Our target is a bacterial thioesterase, with this sequence: MFRHGQCDPAGIVYTPKFFDVFNQVVEAWFCERLGIDYYEIIGPRRTGLGYASVGATFFSPCMMGDEIDVFVTVAAIGSKSYQLQLHALKGGSEALRGNLTTVTTCLKEHRAIGIPEDIKAALAAYAELSN

We start from this minibinder of 86 residues: MKIRMVARPELIEYYRRRVARGGPDAKEIRRALRHLERIKGWPADELDVDVFDLGDYDKEVTIDVESDEDAGAWKVTQDIRPRPPQ

Here is the predicted structure of the unmutated complex.
Amino acid sequence: MFRHGQCDPAGIVYTPKFFDVFNQVVEAWFCERLGIDYYEIIGPRRTGLGYASVGATFFSPCMMGDEIDVFVTVAAIGSKSYQLQLHALKGGSEALRGNLTTVTTCLKEHRAIGIPEDIKAALAAYAELSN
Amino acid sequence: MKIRMVARPELIEYYRRRVARGGPDAKEIRRALRHLERIKGWPADELDVDVFDLGDYDKEVTIDVESDEDAGAWKVTQDIRPRPPQ
Repeated sequence: MFRHGQCDPAGIVYTPKFFDVFNQVVEAWFCERLGIDYYEIIGPRRTGLGYASVGATFFSPCMMGDEIDVFVTVAAIGSKSYQLQLHALKGGSEALRGNLTTVTTCLKEHRAIGIPEDIKAALAAYAELSN
Repeated sequence: MKIRMVARPELIEYYRRRVARGGPDAKEIRRALRHLERIKGWPADELDVDVFDLGDYDKEVTIDVESDEDAGAWKVTQDIRPRPPQ
């Protein structure tokens, strides 16, 4: 399976390559923490979860073979968008922080739509963990 | 690279120290700490990330990427700052 923006194993991550990292984390997070199959959303449900913006701050290097602790928080929930933060730690200190703004879209009509109710409810319930 | 979604004690203590220290990201740090304290004891989940290597930076690098739906492209902003003293 090809993935967008593959990592350079010699050591330098280009801007597009961290999308693969964020995508894998968010996909797992949907399933494991929200209980929603990410691929059912973007496949049969024809609902896009593309990023309107992605920020990433690198505090120290992360390389192949590293063990990283990661967790996701919900920073904001709008009507058609939401913001997630990813905190990644290596050796007990933060190595990477991501800020992801997703706009929910109709993949048939290619336009922004309100966050589907099951996703919005799951996001809201998860966001309460940070209050 | 192996990623664990777990609230280990080291993670909580790190964020407690960061809250005490303060700084321009204090809001994010407090949110992270509150979150970790709530999920303490949750089962760990692991995933292998096949395509991840963030490189070796001696500076803080912030990369902002924005979708440009009208152009069908990505707007990329890169900001590189000296690593703060610790």

Every structure here, and every gain, loss or tie, is computed rather than measured.

Let's begin with Leu11Ala + Asp48His. In the binder's first helix, Leu11 rests against the target's Asp69 and Leu89, while Asp48, in its second strand, just grazes target Gln24. Introduce this pair and what you get is a predicted improvement in binding. Ala11 only brushes target Leu89 and Gly92, and His48 remains as peripheral as the aspartate. Elsewhere, though, binder Val6 gains a backbone hydrogen bond with target Val70, and binder Tyr15 a hydrogen bond to target Glu94. A smaller side chain may let its neighbours settle, but we cannot separate the two edits. Both enter the parent sequence, the best design so far, on which we build each new candidate.

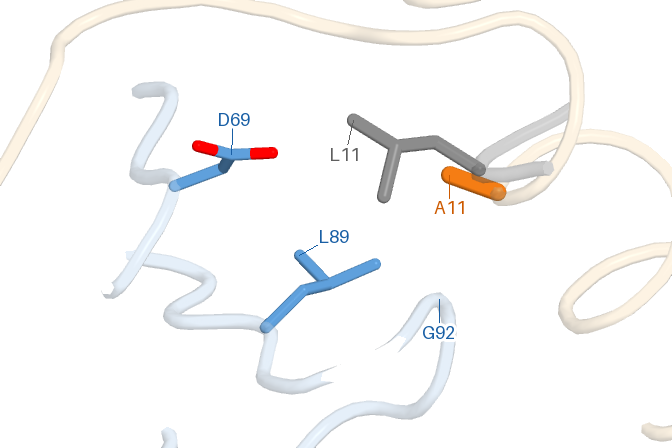
Leu11Ala, with the old side chain in gray, the new one in orange, and target Asp69, Leu89 and Gly92 in blue. Only one of the repeated predictions is pictured each time, with dashes for its possible hydrogen bonds; the description keeps to bonds found in a majority of the models.

Now take Asp25Gln + Arg83Ala, both in binder loops. Asp25 forms a salt bridge with target Arg97, and Arg83 hydrogen-bonds to the backbone of target Phe59. Due to these edits, the predicted interaction is severely undermined. The candidate cannot be placed reliably on the target, so we have no new contacts to inspect. Glutamine lacks the charge for a salt bridge and alanine has no side-chain donor, so either loss could be responsible.

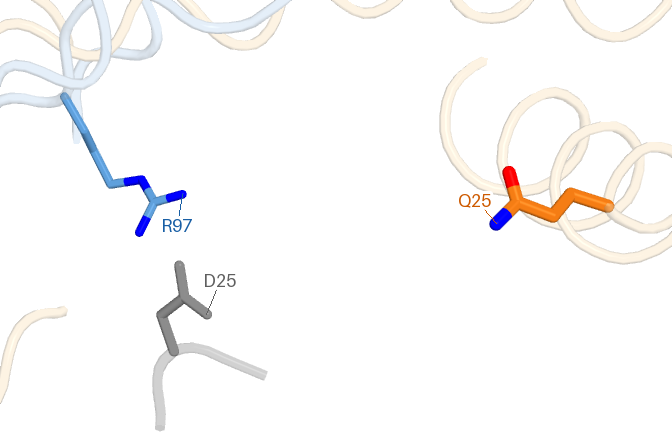
Asp25Gln and target Arg97, with the candidate laid onto the parent's pose.

Next comes Ile29Lys, in the binder's second helix, where isoleucine lightly touches target Glu94 and Arg97. The edit is predicted to render the binder far less potent at binding the target, and no trustworthy arrangement emerges. You might imagine lysine pairing with that glutamate, but it could also repel the arginine or disturb the binder's own hydrophobic packing. We keep isoleucine.

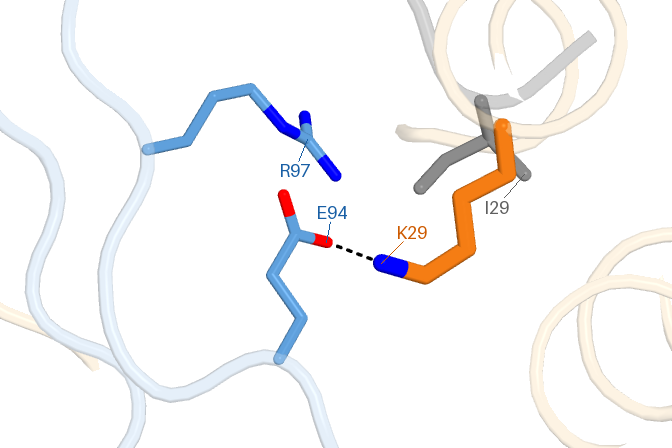
Ile29Lys beside target Glu94 and Arg97.

With Ala73Leu we move to the binder's fourth strand, where alanine scarcely reaches target Phe2. If this edit is applied, predicted binding stays about flat. Leucine makes only a glancing contact of its own, with target Arg3, so the added hydrophobic surface seems to find little to cover. The parent sequence stays as it is.

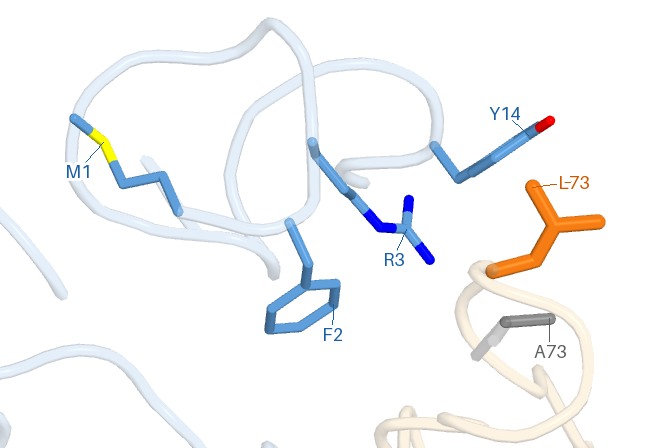
Ala73Leu with target Met1, Phe2, Arg3 and Tyr14.

Consider Ala26Ser + Glu66Ser. Ala26, in the binder's second helix, has no consistent target partner, and Glu66, in its third strand, skims target Ala52 and Ser53. Should these edits be made, recognition of the target is expected to deteriorate sharply. There is no dependable placement, and the sparse original contacts do not explain why. Serine favors helices less than alanine does, but we cannot assign the loss to either edit.

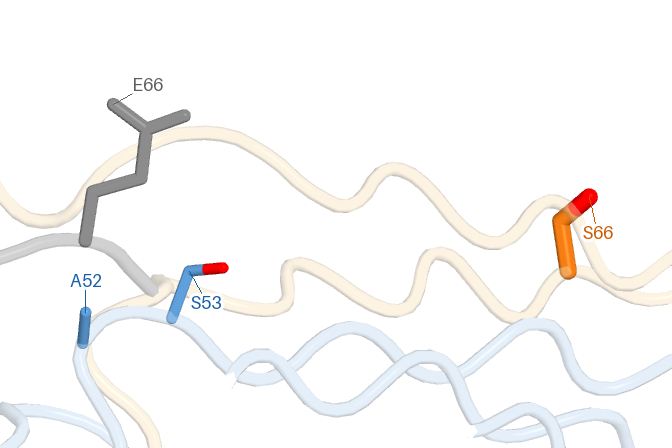
Glu66Ser near target Ala52 and Ser53, with the candidate superimposed on the parent's pose.

Ala7Lys changes a binder loop residue that makes no lasting contact with the target. Its status: predicted affinity diminished versus the parent sequence. Where this candidate sits is uncertain, and the contacts offer no explanation. Perhaps a long, charged side chain fits poorly in the turn leading out of the first strand.

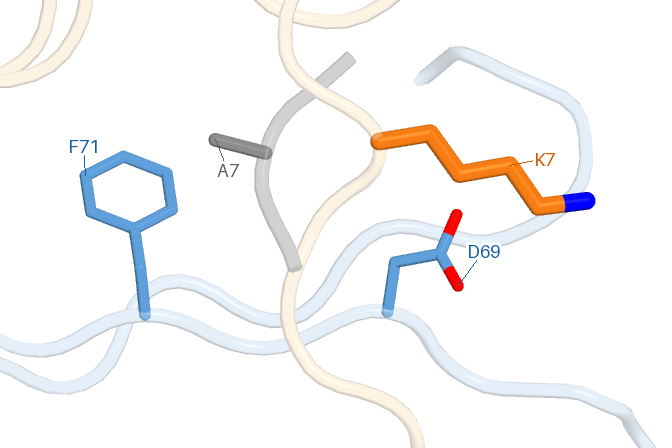
Ala7Lys with target Asp69 and Phe71.

We return to the binder's salt bridge with target Arg97, this time through the single edit Asp25Leu. Introduce it and what you get is a steep decline in predicted binding, with no convincing pose. Leucine branches much as aspartate does, but carries no charge. Both candidates that neutralize this position fare badly, which suggests that the charge pair matters. Asp25 stays.

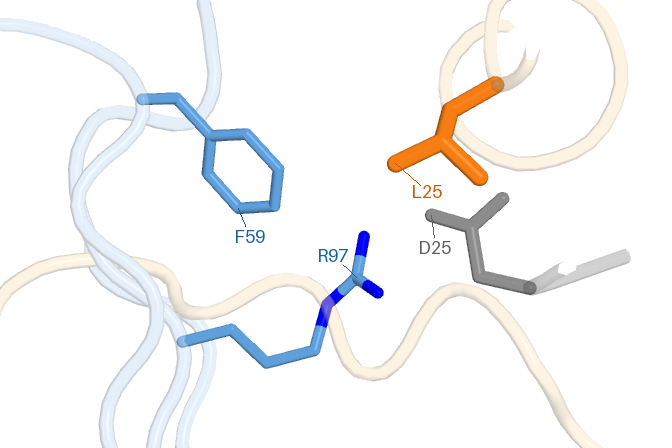
Asp25Leu with target Phe59 and Arg97, the candidate overlaid on the parent's pose.

Now for Ser67Tyr, in the binder's third strand, where serine only brushes target Ala52. Due to this edit, the modelled interaction is greatly reinforced. Yet the tyrosine has no steady target partner in this model. Instead the binder shifts: its Met1 now lies against target Cys62 and Met63, and its Ile3 against target Ile68, while its Lys2 loses a backbone hydrogen bond with target Asp66. The benefit may come indirectly from that reseating. Tyr67 joins the parent sequence.

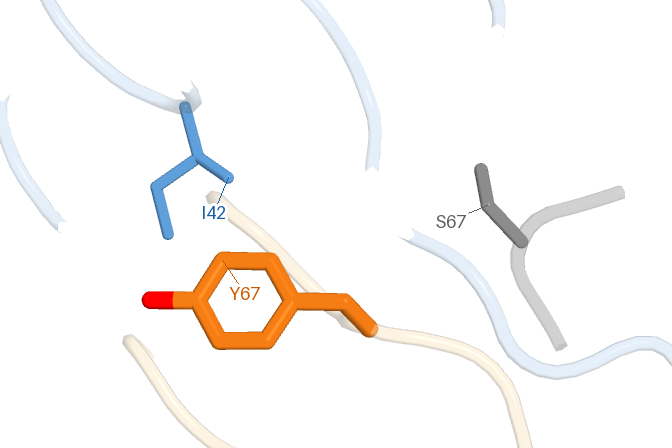
Ser67Tyr and target Ile42, with the previous binder laid onto the new pose.

On the same binder strand we have Glu60Gln, where glutamate leans on target Thr57. The edit renders the binder neither appreciably more nor less potent in predicted binding. Glutamine, nearly identical in shape, keeps that contact, so the charge appears dispensable. With no clear gain, we keep Glu60.

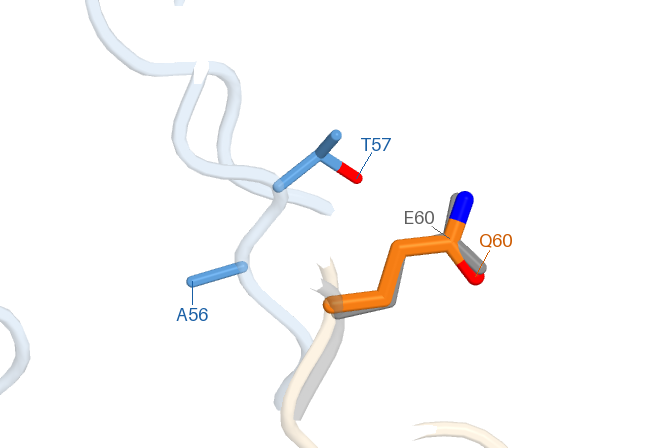
Glu60Gln alongside target Ala56 and Thr57.

Tyr15Lys takes us back to the binder's first helix. This tyrosine packs against target Phe71 and Glu94 and hydrogen-bonds to His87 and Glu94. If the edit is applied, computed binding goes down a long way, and the candidate finds no well-defined position. Lysine could in principle pair with the glutamate, but it probably cannot replace a flat ring that both packs and positions a hydroxyl.

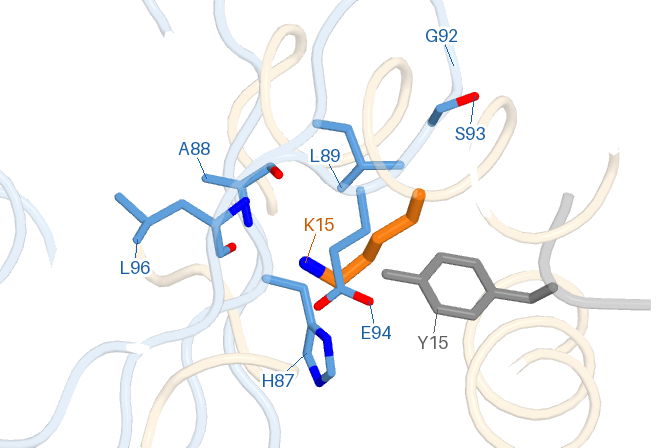
Tyr15Lys, laid onto the parent's pose, among target residues including His87, Leu89 and Glu94.

In the binder's first strand, Ile3Asp replaces a side chain nestled among target Val21, Ile68 and Val70. Should this edit be made, predicted recognition deteriorates. Aspartate holds no stable contact, the pose shifts, and binder Met1 and Lys2 lose contacts too. Binder Val49 takes over backbone pairing with target Ile68. The likely cause is the cost of burying a charge in a hydrophobic patch, and Ile3 stays.

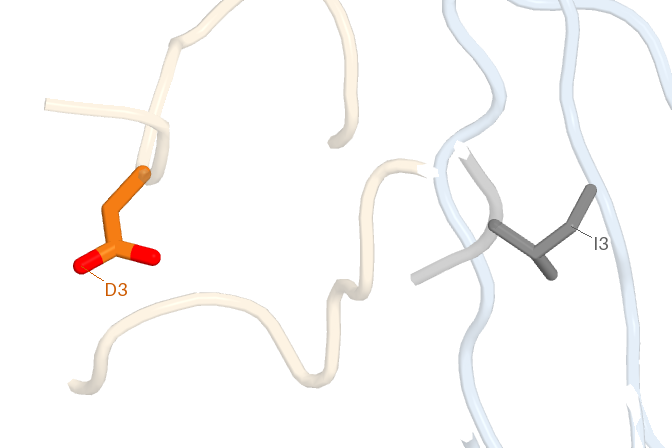
Ile3Asp, with the parent binder laid onto the new pose and no target residue near enough to draw.

Next is Arg38Tyr, in the binder's second helix. Arginine lies against target Leu129 and hydrogen-bonds to the backbone of Glu128 and Asn131. The status of this edit: predicted affinity greatly diminished versus the parent sequence. Tyrosine preserves the leucine contact but loses the hydrogen bonds. Packing alone seems insufficient here, perhaps because a flexible, positive donor better suits the carbonyls at the end of a target helix.

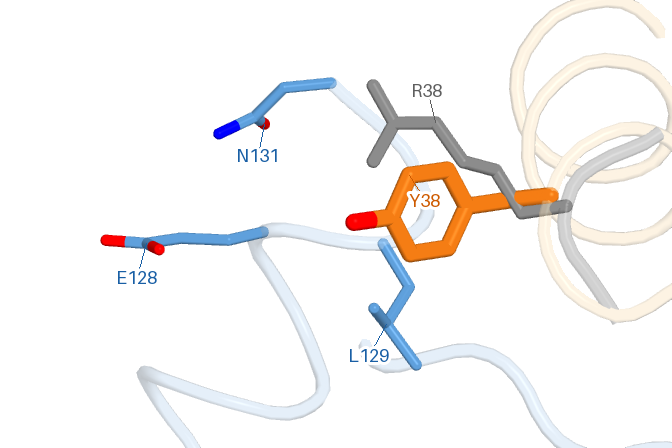
Arg38Tyr with target Glu128, Leu129 and Asn131.

Now look at Asp45Ile, in the binder's second strand. Aspartate forms a salt bridge with target Arg33 while pressing close to the like charge of target Glu32. Introduce isoleucine and what you get is an improvement in predicted binding. It packs against both of those residues. Relief from repulsion, together with a side chain well suited to strands, plausibly outweighs the lost salt bridge. Ile45 enters the parent sequence.

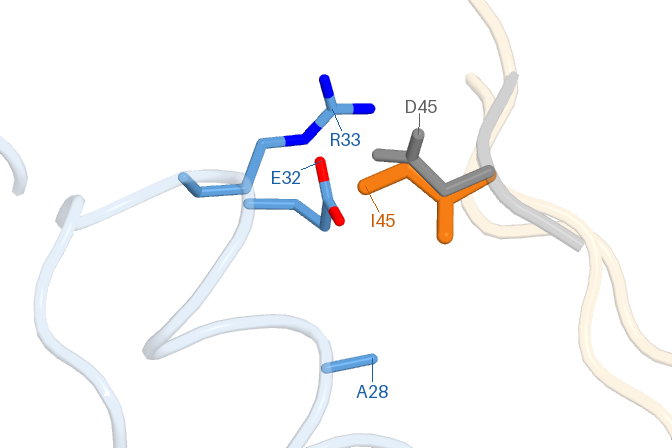
Asp45Ile beside target Ala28, Glu32 and Arg33.

Glu28Asp + Glu69Asp shortens two acidic binder side chains. Glu28, in the second helix, rests on target Gln85, and Glu69, in a loop, makes a salt bridge with target Arg46. With these edits, the predicted interaction is essentially undisturbed. Asp28 keeps its partner and adds a hydrogen bond to it, while Asp69 preserves the salt bridge. The shorter reach appears tolerable, but neither edit is carried forward.

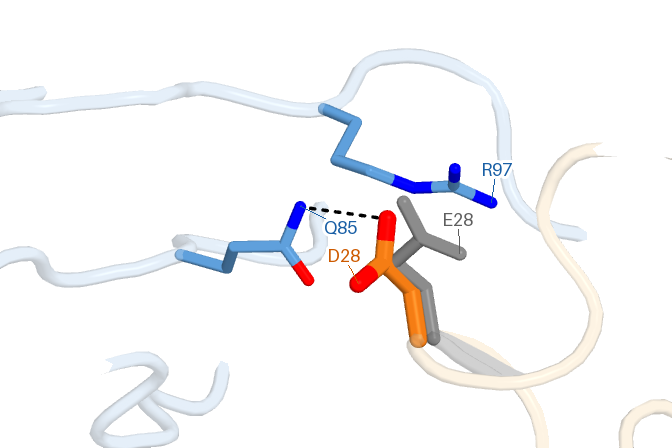
Glu28Asp with target Gln85 and Arg97.

Ile63Tyr sits in the binder's third strand, where isoleucine contacts target Pro16, Phe18, Phe19 and Val54 and pairs with the backbone of Val54. The edit is predicted to leave the binder about as potent as before. Tyrosine retains the backbone pairing and all that packing except against the valine. This patch apparently accepts a larger ring without rewarding it, so we keep isoleucine.

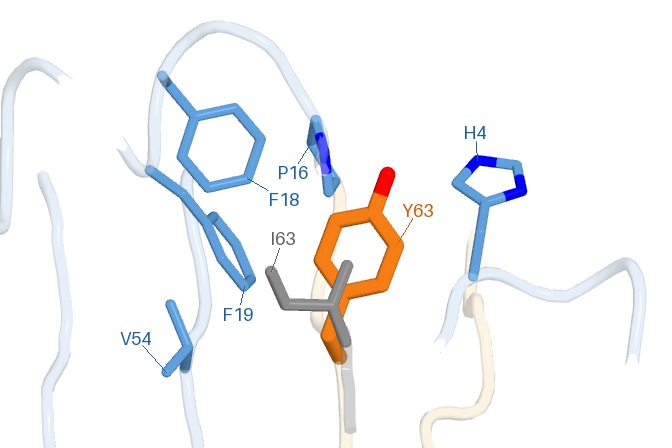
Ile63Tyr among target His4, Pro16, Phe18, Phe19 and Val54.

Further along that strand is Val65Ile, where valine touches target Phe19 and Tyr51. If this edit is applied, binding is expected to stay roughly flat. Isoleucine keeps the tyrosine contact, loses the phenylalanine and gains a backbone hydrogen bond with target Ala52. That looks like an even trade, and Val65 remains.

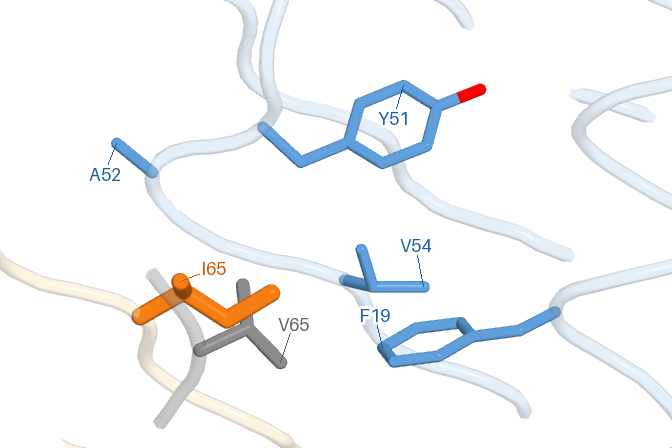
Val65Ile with target Phe19, Tyr51, Ala52 and Val54, the parent binder laid onto the new pose.

The best design overall therefore carries Leu11Ala + Asp45Ile + Asp48His + Ser67Tyr. It ranks far above the start in predicted binding, and its interface is modelled with confidence.

Here is its sequence: MKIRMVARPEAIEYYRRRVARGGPDAKEIRRALRHLERIKGWPAIELHVDVFDLGDYDKEVTIDVEYDEDAGAWKVTQDIRPRPPQ

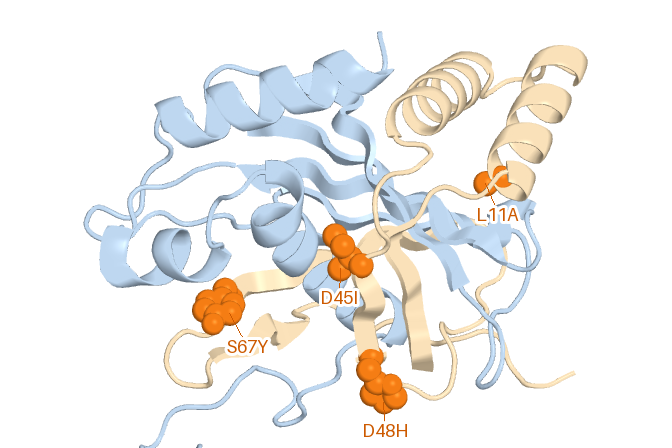
The whole final complex, with the target in pale blue, the binder in pale orange and the side chains that differ from the start as orange spheres.

So what does this thioesterase want from a binder? The predictions favor strands that pair with the target's backbone and cover the neighbouring surface with hydrophobic side chains. Binder Arg4 and Val6 pair along target Ile68 to Val70, with the binder's nonpolar Ile3 tucked alongside. Binder Val61 and Ile63 pair with target Ala56 and Val54 and, with binder Val65 and Trp74, cover target Phe18 and Phe19. Positions 63 and 65 tolerate somewhat larger residues.

The predictions also favor particular polar partners: binder Tyr15 for target His87 and Glu94, and an acid at binder position 25 for target Arg97. Arginine is preferred to tyrosine at 38, although the final model shows only its packing on target Leu129. Isoleucine suits position 45, facing the target's mixed charges. Tyrosine suits 67, where it meets target Ile42 in the final model. The binder's Ala11 and His48 are supported only as a pair.

By the same predictions, avoid putting a charge at binder position 3, neutralizing 25, or introducing lysine at 7, 15 or 29. And be careful with the paired serines at 26 and 66, since residues that hardly touch the target are not necessarily free to change.